The target is oxidized purine nucleoside triphosphate hydrolase from Pneumocystis.

Target sequence: MADTNNKSSHIQTKQYTLVFPYNAKNTHVLLGLKKRGFGVGKWNGFGGKVKENESINACAARELKEECGIEDAVLKKKAILFLTWEESTSIIEIHVYKATQFHSEPIESEEMKPQWFSVDPFAQNHIPYDKMWEEARIWYQEFQKGQKFILYVLFKGNIDTPKDGSSIINFRLIHVEDIYNYTYADYIS

Starting binder, 66 residues: MLDLREYTVEFTPHDPSRSRPVITIAYNPTMPRVSEEEVKEVALGVLFGPLDRERVLREYDVTVRQ

The two are predicted to dock like this:
């Protein structure tokens, strides 16, 4: 985004978490169907906006419990996404986690209806990519492979503009060995 | 990021009316080296997902450069 210095006062960074629970065999992932609000009707992992005075890890755990009732999961951060749009003054920063080793059964909440999907793209109940956010298709396959990465994307238009290959102005996916050693200065605070 | 291994992957459509996506796939230098074929597979998955691979390879020339 090529803005003047005065425009920088209008740029907001909004931090979010997104958690994908997996079964013990890593053959299925839990997604939630958004029941109301922004994104209603789409499947996604579980997460939300990081609260003031809340750590990013704490947000991931809180949102997972609130949205589908999973407690005591081991949460491991696998990716950090920086999504931007030409016409937006906001930078969307998403910390993406895998959740494993939990015993609680997922429960439907007021926000989300959880459902297990096979990670095998040829299974009948495969992940419904066409019913997820379009940008999830850009990175989820690398996440599903267990890759750790940092992603920067600049899209045409704004958050409501369709996000296909032609909408990408700049795309940089960086595979990393250790997500915590990156100093986009604050991705773990 | 100090000395990243960067690859530019370009999808040139056989139908020139379609877009020509270009993306960067990079690796921290401590990561194992990857083949160009591996980089192409990452880019295919990123842009088109796992179900369209064969169709995309029929419709595009895919090139990798450093």
């Amino acid at each position: 985004m090529a803005d003047t210095n005065n425009k920088s006062s209008h740029i907001q960074t909004k931090q979010y978490t997104l958690v994908f629970p997996y079964n013990a065999k890593n053959t299925h992932v839990l997604l939630g169907l958004k029941k109301r609000g922004f994104g209603v009707g789409k499947w996604n992992g579980f997460g939300g906006k990081v609260k003031e005075n809340e750590s990013i890890n704490a947000c991931a755990a809180r949102e997972l419990k609130e949205e589908c009732g999973i407690e005591d999961a081991v949460l491991k951060k696998k990716a950090i996404l920086f999504l931007t749009w030409e016409e937006s003054t906001s930078i969307i920063e998403i910390h993406v986690y895998k959740a494993t080793q939990f015993h609680s059964e997922p429960i439907e909440s007021e926000e989300m209806k959880p459902q297990w999907f096979s990670v095998d793209p040829f299974a009948q109940n495969h992940i419904p990519y066409d019913k997820m956010w379009e940008e999830a298709r850009i990175w989820y396959q690398e996440f599903q492979k267990g890759q750790k990465f940092i992603l920067y994307v600049l899209f045409k238009g704004n958050i409501d503009t369709p996000k296909d290959g032609s909408s990408i102005i700049n795309f940089r996916l960086i595979h990393v060995e250790d997500i915590y050693n990156y100093t986009y200065a604050d991705y773990i605070s | 990021m100090l000395d990243l291994r960067e690859y530019t992957v370009e999808f040139t459509p056989h139908d020139p009316s379609r877009s020509r996506p270009v993306i960067t796939i990079a690796y921290n230098p401590t990561m194992p080296r990857v083949s160009e074929e591996e980089v192409k597979e990452v880019a295919l998955g990123v842009l088109f997902g796992p179900l369209d691979r064969e169709r995309v390879l029929r419709e595009y020339d895919v090139t990798v450069r450093q």

All structures and binding effects here are predicted from computer models, not measured.

The first step makes L4F and E6R in the starting binder, our initial baseline. L4 rests against the target's I174, and E6, on the binder's first strand, forms a salt bridge with the target's R172. Suppose both edits were present. Would this binder be predicted to bind more poorly?

Result: Yes, far more poorly. The model cannot place it reliably. Arginine facing R172 would turn attraction into repulsion, a plausible cause, though the bulkier F4 may contribute.

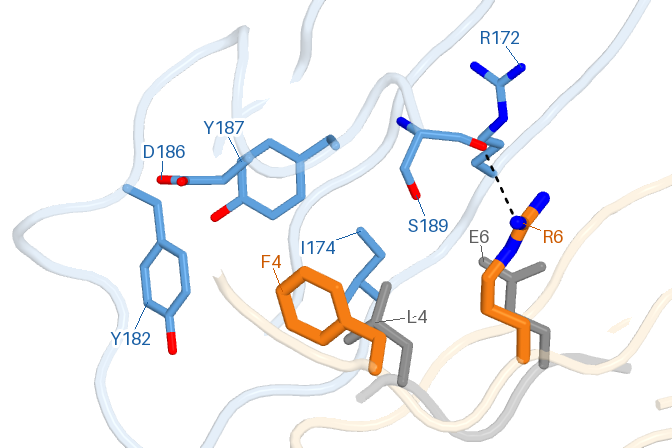
L4F and E6R near the target's R172, I174 and Y187, with old side chains gray, new ones orange and target residues blue. Here and below, any dashes link polar atoms that lie close in one sampled model; some don't hold up in repeat predictions, and the text doesn't count them.

T24Y changes the binder's second strand. T24 makes backbone hydrogen bonds with the target's F171 and L173 and leans on its R172. Would this edit make predicted binding worse or better?

Result: Worse. Y24 keeps those contacts, and the binder's M1 now reaches the target's S189. The contacts do not explain the decline, though a large ring may be awkward here.

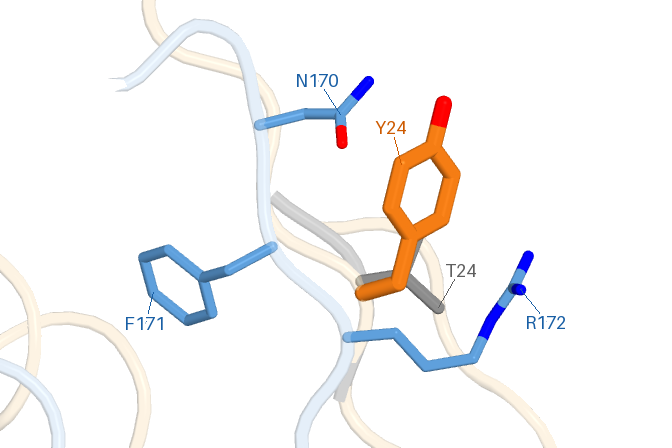
T24Y beside the target's N170, F171 and R172.

E6R, Y27F and G45A come together. E6 pairs with the target's R172, Y27 lies against its H175, and G45, in the binder's first helix, grazes its R137 and Q141. Should this be considered a gain-of-binding variant in the model?

Result: No, it loses much of its predicted binding, and its position becomes uncertain. Charge repulsion is again a suspect, but this step cannot separate the edits. The starting design remains the baseline.

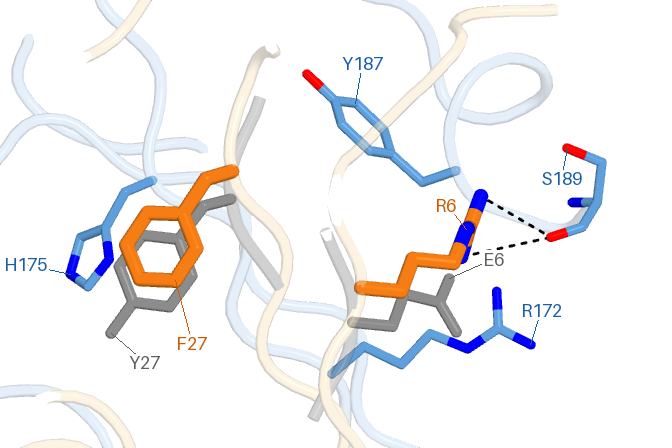
E6R and Y27F with the target's R172, H175, Y187 and S189.

T24V alters the threonine that bonds to the backbone of the target's F171 and L173 and touches its R172. Is this a neutral change for predicted binding?

Result: No, it is beneficial, and T24V joins the baseline. The contacts stay the same. Valine keeps threonine's compact, branched shape, which suits a strand, while swapping a hydroxyl for a methyl. That may fit better against the hydrocarbon stem of R172 without tyrosine's bulk.

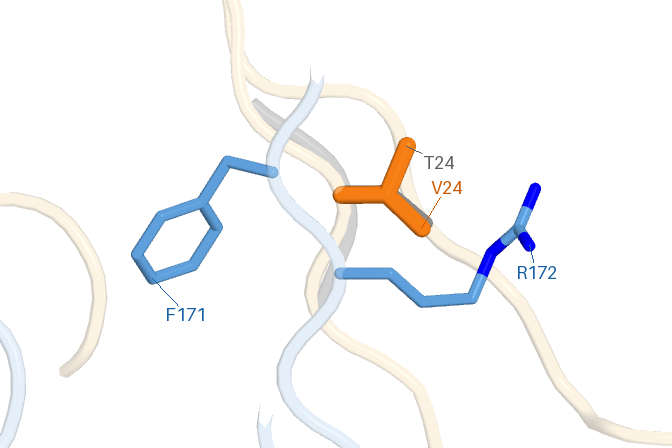
T24V beside the target's F171 and R172.

The next step combines V24T, V46I and L51E. V24 pairs with the target's strand, V46 in the binder's first helix meets the target's I138 and F171, and L51 in the second helix meets its P121 and F122. With these edits, would we expect a poorer binder?

Result: Yes, a much poorer one. T24 only brushes the target's L173, I46 keeps both partners, and E51 retains only F122. Threonine supported strand pairing in the starting design, so the reversal alone seems an incomplete explanation. A charge against a nonpolar patch may add to the cost.

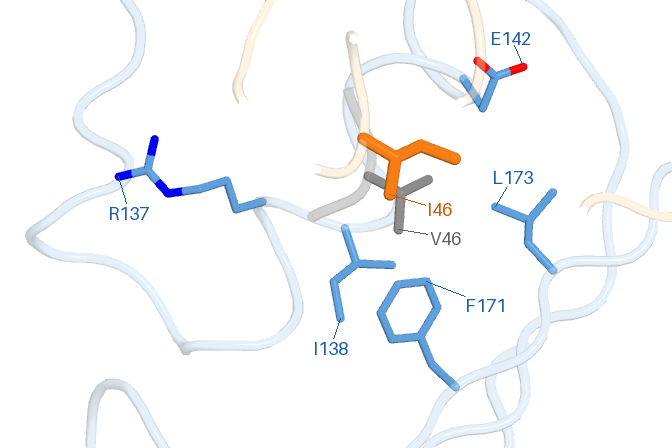
V46I among the target's R137, I138, E142, F171 and L173.

A26L and M31Y both enlarge binder residues. A26 hydrogen-bonds through its backbone to the target's L173 and H175, with its methyl against I174. M31 lies across the target's H175, V176 and E177. Hypothetically, would the pair make modelled binding worse or better?

Result: Far worse, with no dependable placement on the target. Leucine may be too large where the two strands meet, although tyrosine could also disturb the neighboring loop.

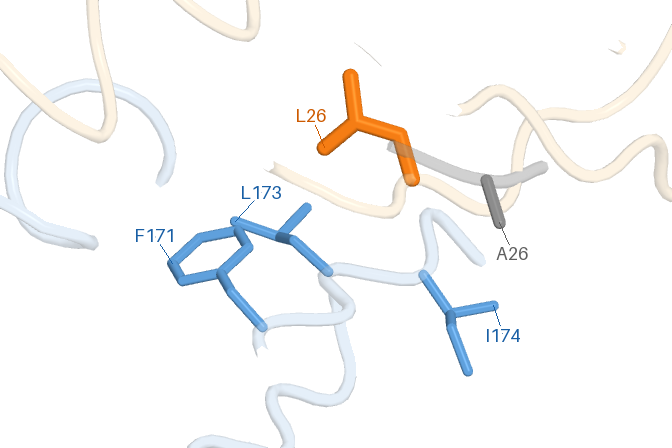
A26L laid onto the baseline's pose, with the target's F171, L173 and I174.

Now take A26G, V42I and L51M. A26 touches the target's I174 within the strand pairing, V42 in the first helix touches its E142, and L51 covers its P121 and F122. Do these edits amount to a predicted gain of binding?

Result: No, a large loss. G26 keeps the backbone bonds but loses I174, I42 still meets E142, and M51 has no lasting contact with the target. Either lost nonpolar contact could matter, and glycine may also loosen the strand.

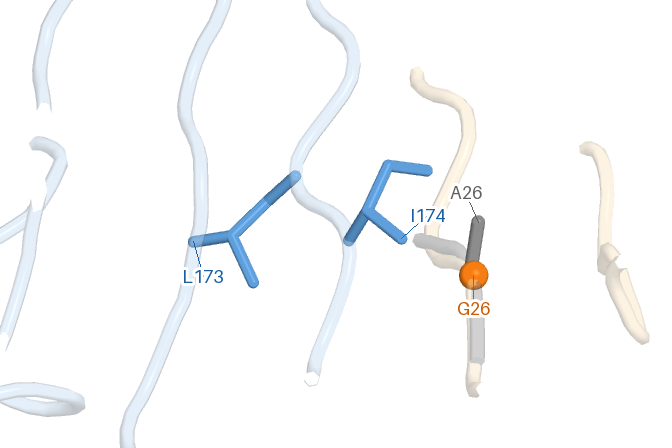
A26G next to the target's L173 and I174.

N28H and T30K sit in the loop after the binder's second strand. N28 makes a backbone hydrogen bond with the target's H175 and touches V176, while T30 just reaches the target's E177. Is the pair neutral as far as predicted binding goes?

Result: Yes, roughly neutral, and it is not carried forward. H28 preserves asparagine's contacts, and K30 only skims E177 despite their opposite charges. The binder's V24 loses its contacts with the target's F171, R172 and L173, so the contacts do not readily explain the even outcome.

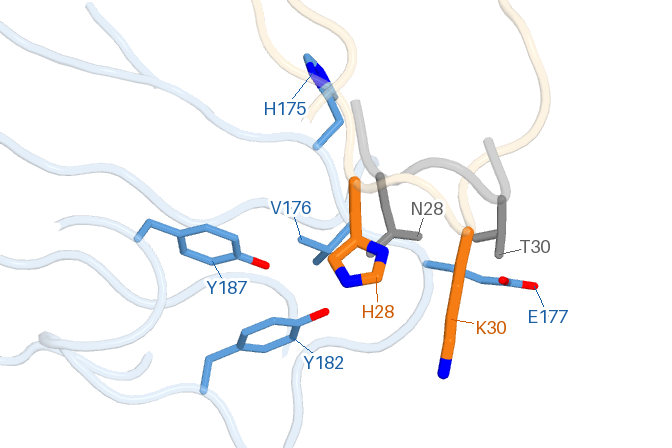
N28H and T30K near the target's H175, V176, E177 and Y182.

L4F, A26Y and L51N are tried together. In the baseline, L4 touches the target's I174 and Y187, A26 sits against its I174 in the paired strands, and L51 rests on its P121 and F122. Suppose all three were present. Would predicted binding be poorer?

Result: Yes, by a wide margin, and the model finds no convincing arrangement. Two new rings may crowd I174, while asparagine offers little to a nonpolar patch. Their separate effects are unknown.

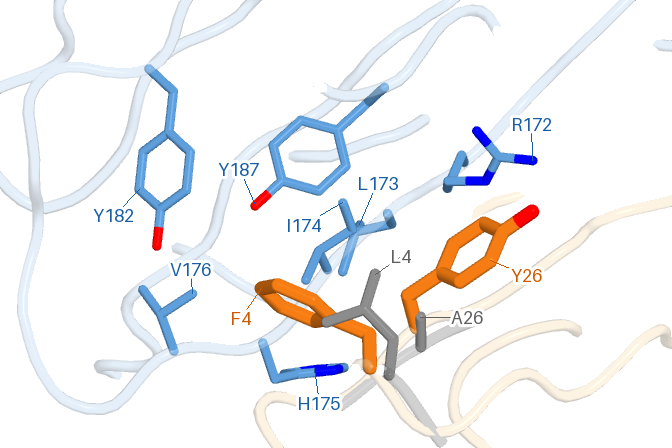
A26Y and L4F laid onto the baseline's pose, around the target's I174, V176, Y182 and Y187.

Consider P21V, I25L and M31A. P21 lightly touches the target's G165, I25 skirts its F171, L173 and H175, and M31 spans its H175 through E177. Would the model rate binding worse or better?

Result: Much worse, and the binder has no clear position. Alanine cannot span the surface that methionine covers. The other edits might also unsettle the binder's second strand and the loop leading into it.

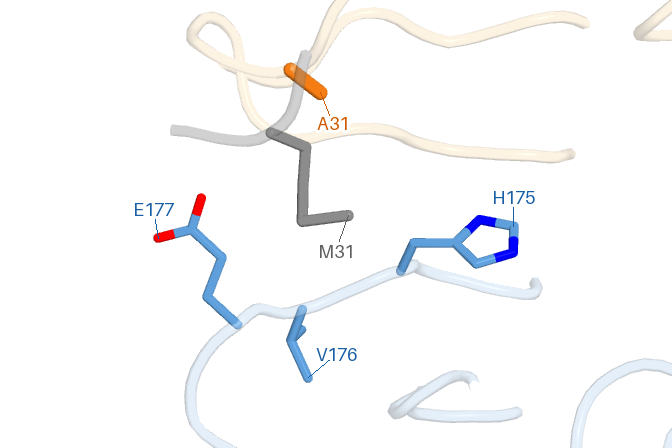
M31A facing the target's H175, V176 and E177.

This step brings N28T, V46G and L51R. N28 contacts the target's H175 and V176, V46 its I138 and F171, and L51 its P121 and F122. Should we expect a gain-of-binding variant?

Result: No, predicted binding falls sharply, leaving no trustworthy complex. Glycine removes a nonpolar side chain and tends to weaken helices, and arginine brings charge to a nonpolar site. Either could contribute, as could T28.

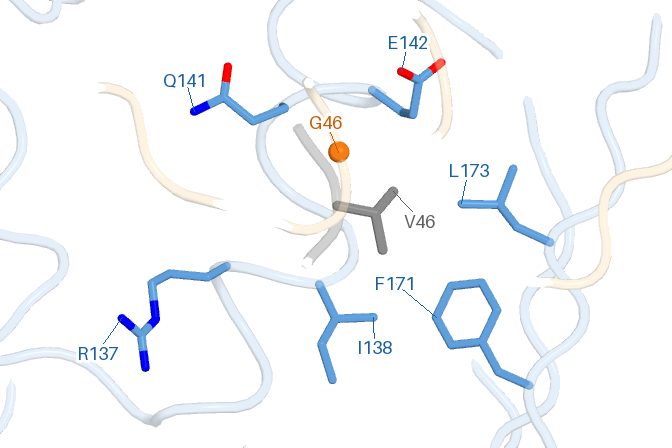
V46G laid onto the baseline's pose, near the target's I138, Q141, E142 and F171.

A26F is made alone, replacing the alanine that touches the target's I174 between backbone bonds to its L173 and H175. Is this edit neutral in the prediction?

Result: No, it is strongly detrimental, and the binder no longer docks reliably. Here the effect belongs to position 26 alone. The ring probably cannot fit while the backbones stay close enough to pair, which also makes crowding plausible for the earlier leucine and tyrosine.

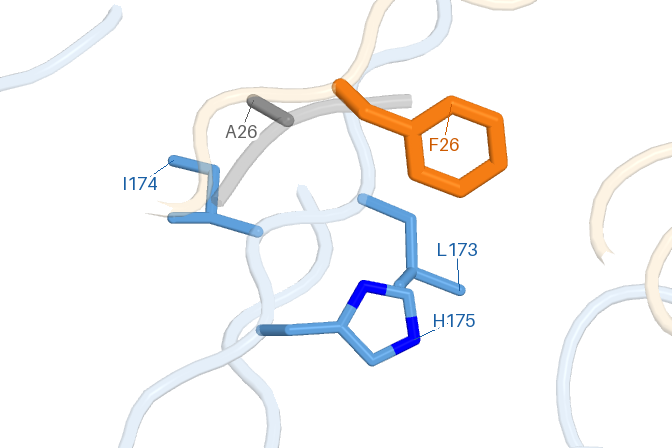
A26F laid onto the baseline's pose, against the target's L173, I174 and H175.

P21S, N28I and T30K alter the loops flanking the second strand. P21 and T30 have glancing contacts with the target's G165 and E177, respectively, and N28 meets its H175 and V176. If these edits were present, would the binder be computed to bind more poorly?

Result: Yes, far more poorly, with no settled pose. T30K appeared earlier in a neutral pair, so suspicion falls more on losing proline's rigidity or placing branched isoleucine where the strand gives way to a loop.

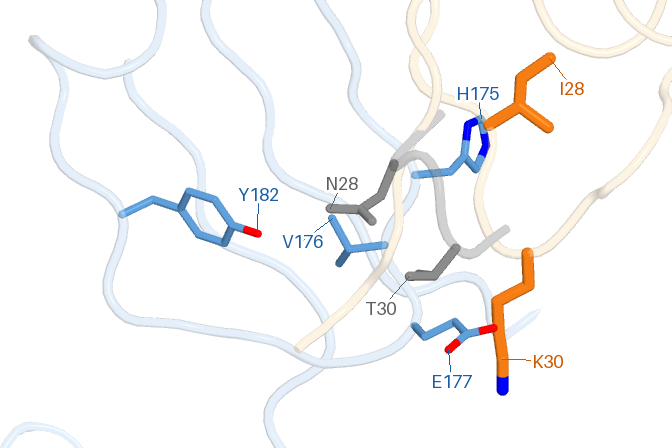
N28I and T30K laid onto the baseline's pose, near the target's H175, V176, E177 and Y182.

Next come S19D, I23V and A26Q. S19 touches the target's S166, I23 lies on its F171, and A26 nestles against its I174. Would the combination make expected binding worse or better?

Result: Far worse, and where the binder would sit is unclear. Glutamine fits the pattern of crowding at position 26, but the new charge at 19 and the shorter side chain at 23 may share responsibility.

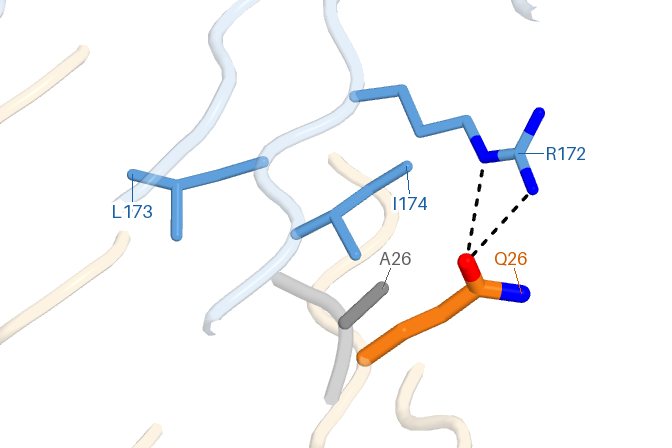
A26Q beside the target's R172, L173 and I174.

Y27F, on its own, removes the hydroxyl from the binder's tyrosine that lies against the target's H175. Should it count as a predicted gain of binding?

Result: No, it is a large loss, with no reliable docking. The baseline's contacts with the target do not explain why the hydroxyl matters so much; it might support the binder's own fold. This edit could also account for the outcome of the earlier step combining it with E6R and G45A.

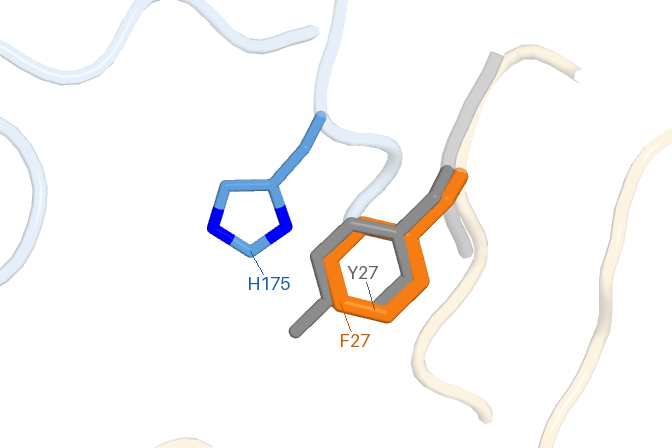
Y27F next to the target's H175.

M1K and D3E change the binder's N-terminus, and G49L changes the loop between its helices. None of the old residues keeps steady contact with the target. Is this set neutral for modelled binding?

Result: No, it is beneficial, and all three edits enter the baseline. L49 settles against the target's Y129 and R137, and the backbones of the binder's G45 and F48 gain hydrogen bonds to the target's Q141. K1 grazes the target's S189, while E3 still makes no stable contact. Leucine filling unused surface is the likeliest reason, though it is not tested alone.

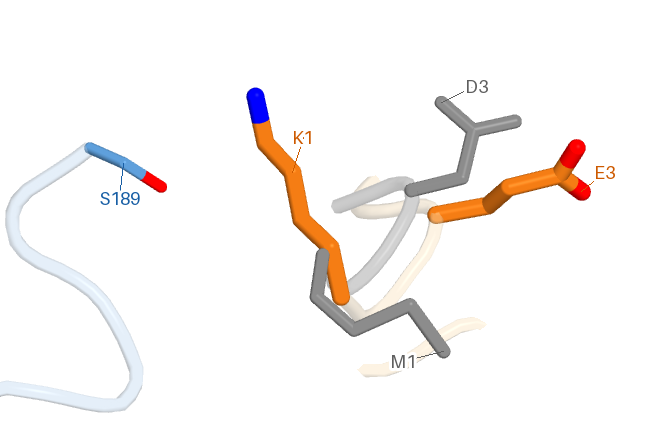
M1K and D3E with the target's S189.

N28D and M31H are applied together. N28 bonds to the backbone of the target's H175 and touches V176, and M31 stretches over the target's H175, V176 and E177. Suppose both were present. Would the prediction be a poorer binder?

Result: No, about as good as before, so the baseline stands. D28 keeps the backbone bond and trades the V176 contact for a hydrogen bond to the target's Y182. H31 only brushes the target's Q147, H175 and E177. The polar gain may offset the looser packing.

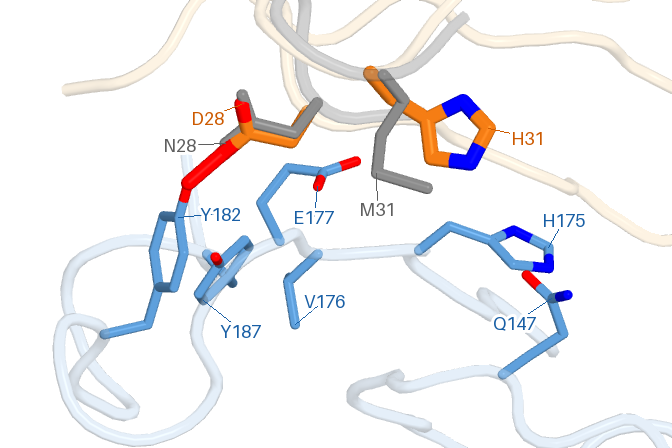
N28D and M31H among the target's Q147, H175, V176, E177 and Y182.

L4M and E6D change the leucine touching the target's I174 and Y187 and the glutamate paired with its R172. Hypothetically, would they make predicted binding worse or better?

Result: Better, and both are kept. M4 retains I174 and D6 retains the salt bridge, while the binder's positions 2 and 4 both lose contact with the target's Y187. The contacts do not explain the gain. Flexible methionine or the shorter acid may simply fit more comfortably.

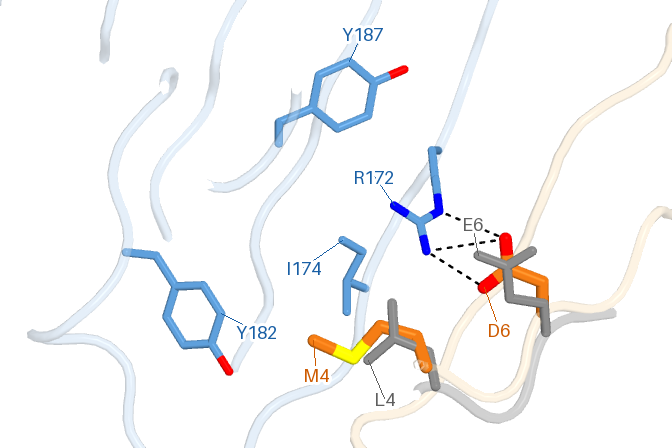
L4M and E6D near the target's R172, I174, Y182 and Y187.

The best design overall carries M1K, D3E, L4M, E6D, T24V and G49L. Its interface is confidently modelled, and it is predicted to bind far better than the starting design.

Final binder: KLEMRDYTVEFTPHDPSRSRPVIVIAYNPTMPRVSEEEVKEVALGVLFLPLDRERVLREYDVTVRQ

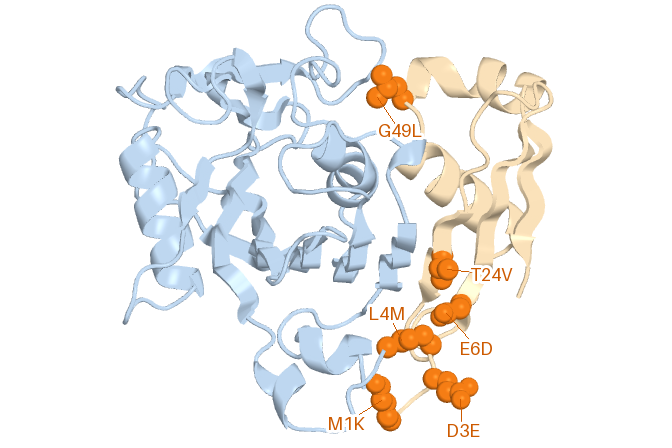
The whole final complex, with the target pale blue, the binder pale orange and side chains that differ from the start shown as orange spheres.

For this target, the predictions favor a binder strand paired backbone to backbone with the target's F171 through H175. On that strand they favor compact, nonpolar valine at 24, alanine at 26 against the target's I174, and tyrosine at 27 against its H175. Nearby, the best design places methionine at 4 on the target's I174, an acid at 6 opposite its R172, and isoleucine at 23 on its F171. The following loop, with N28 and M31, tolerates some polar replacements.

The predictions also favor nonpolar side chains along the binder's helical region: V46 on the target's I138 and F171, L49 on its Y129 and R137, P50 on its P121 and Q141, and L51 on its F122. Support for these comes from modelled contacts and combined edits.

The clearest things to avoid are phenylalanine at 26 or 27 and, less severely, tyrosine at 24. With less certainty, the predictions also disfavor any other replacement of A26, a positive charge at 6, glycine at 46, and polar or charged residues at 51.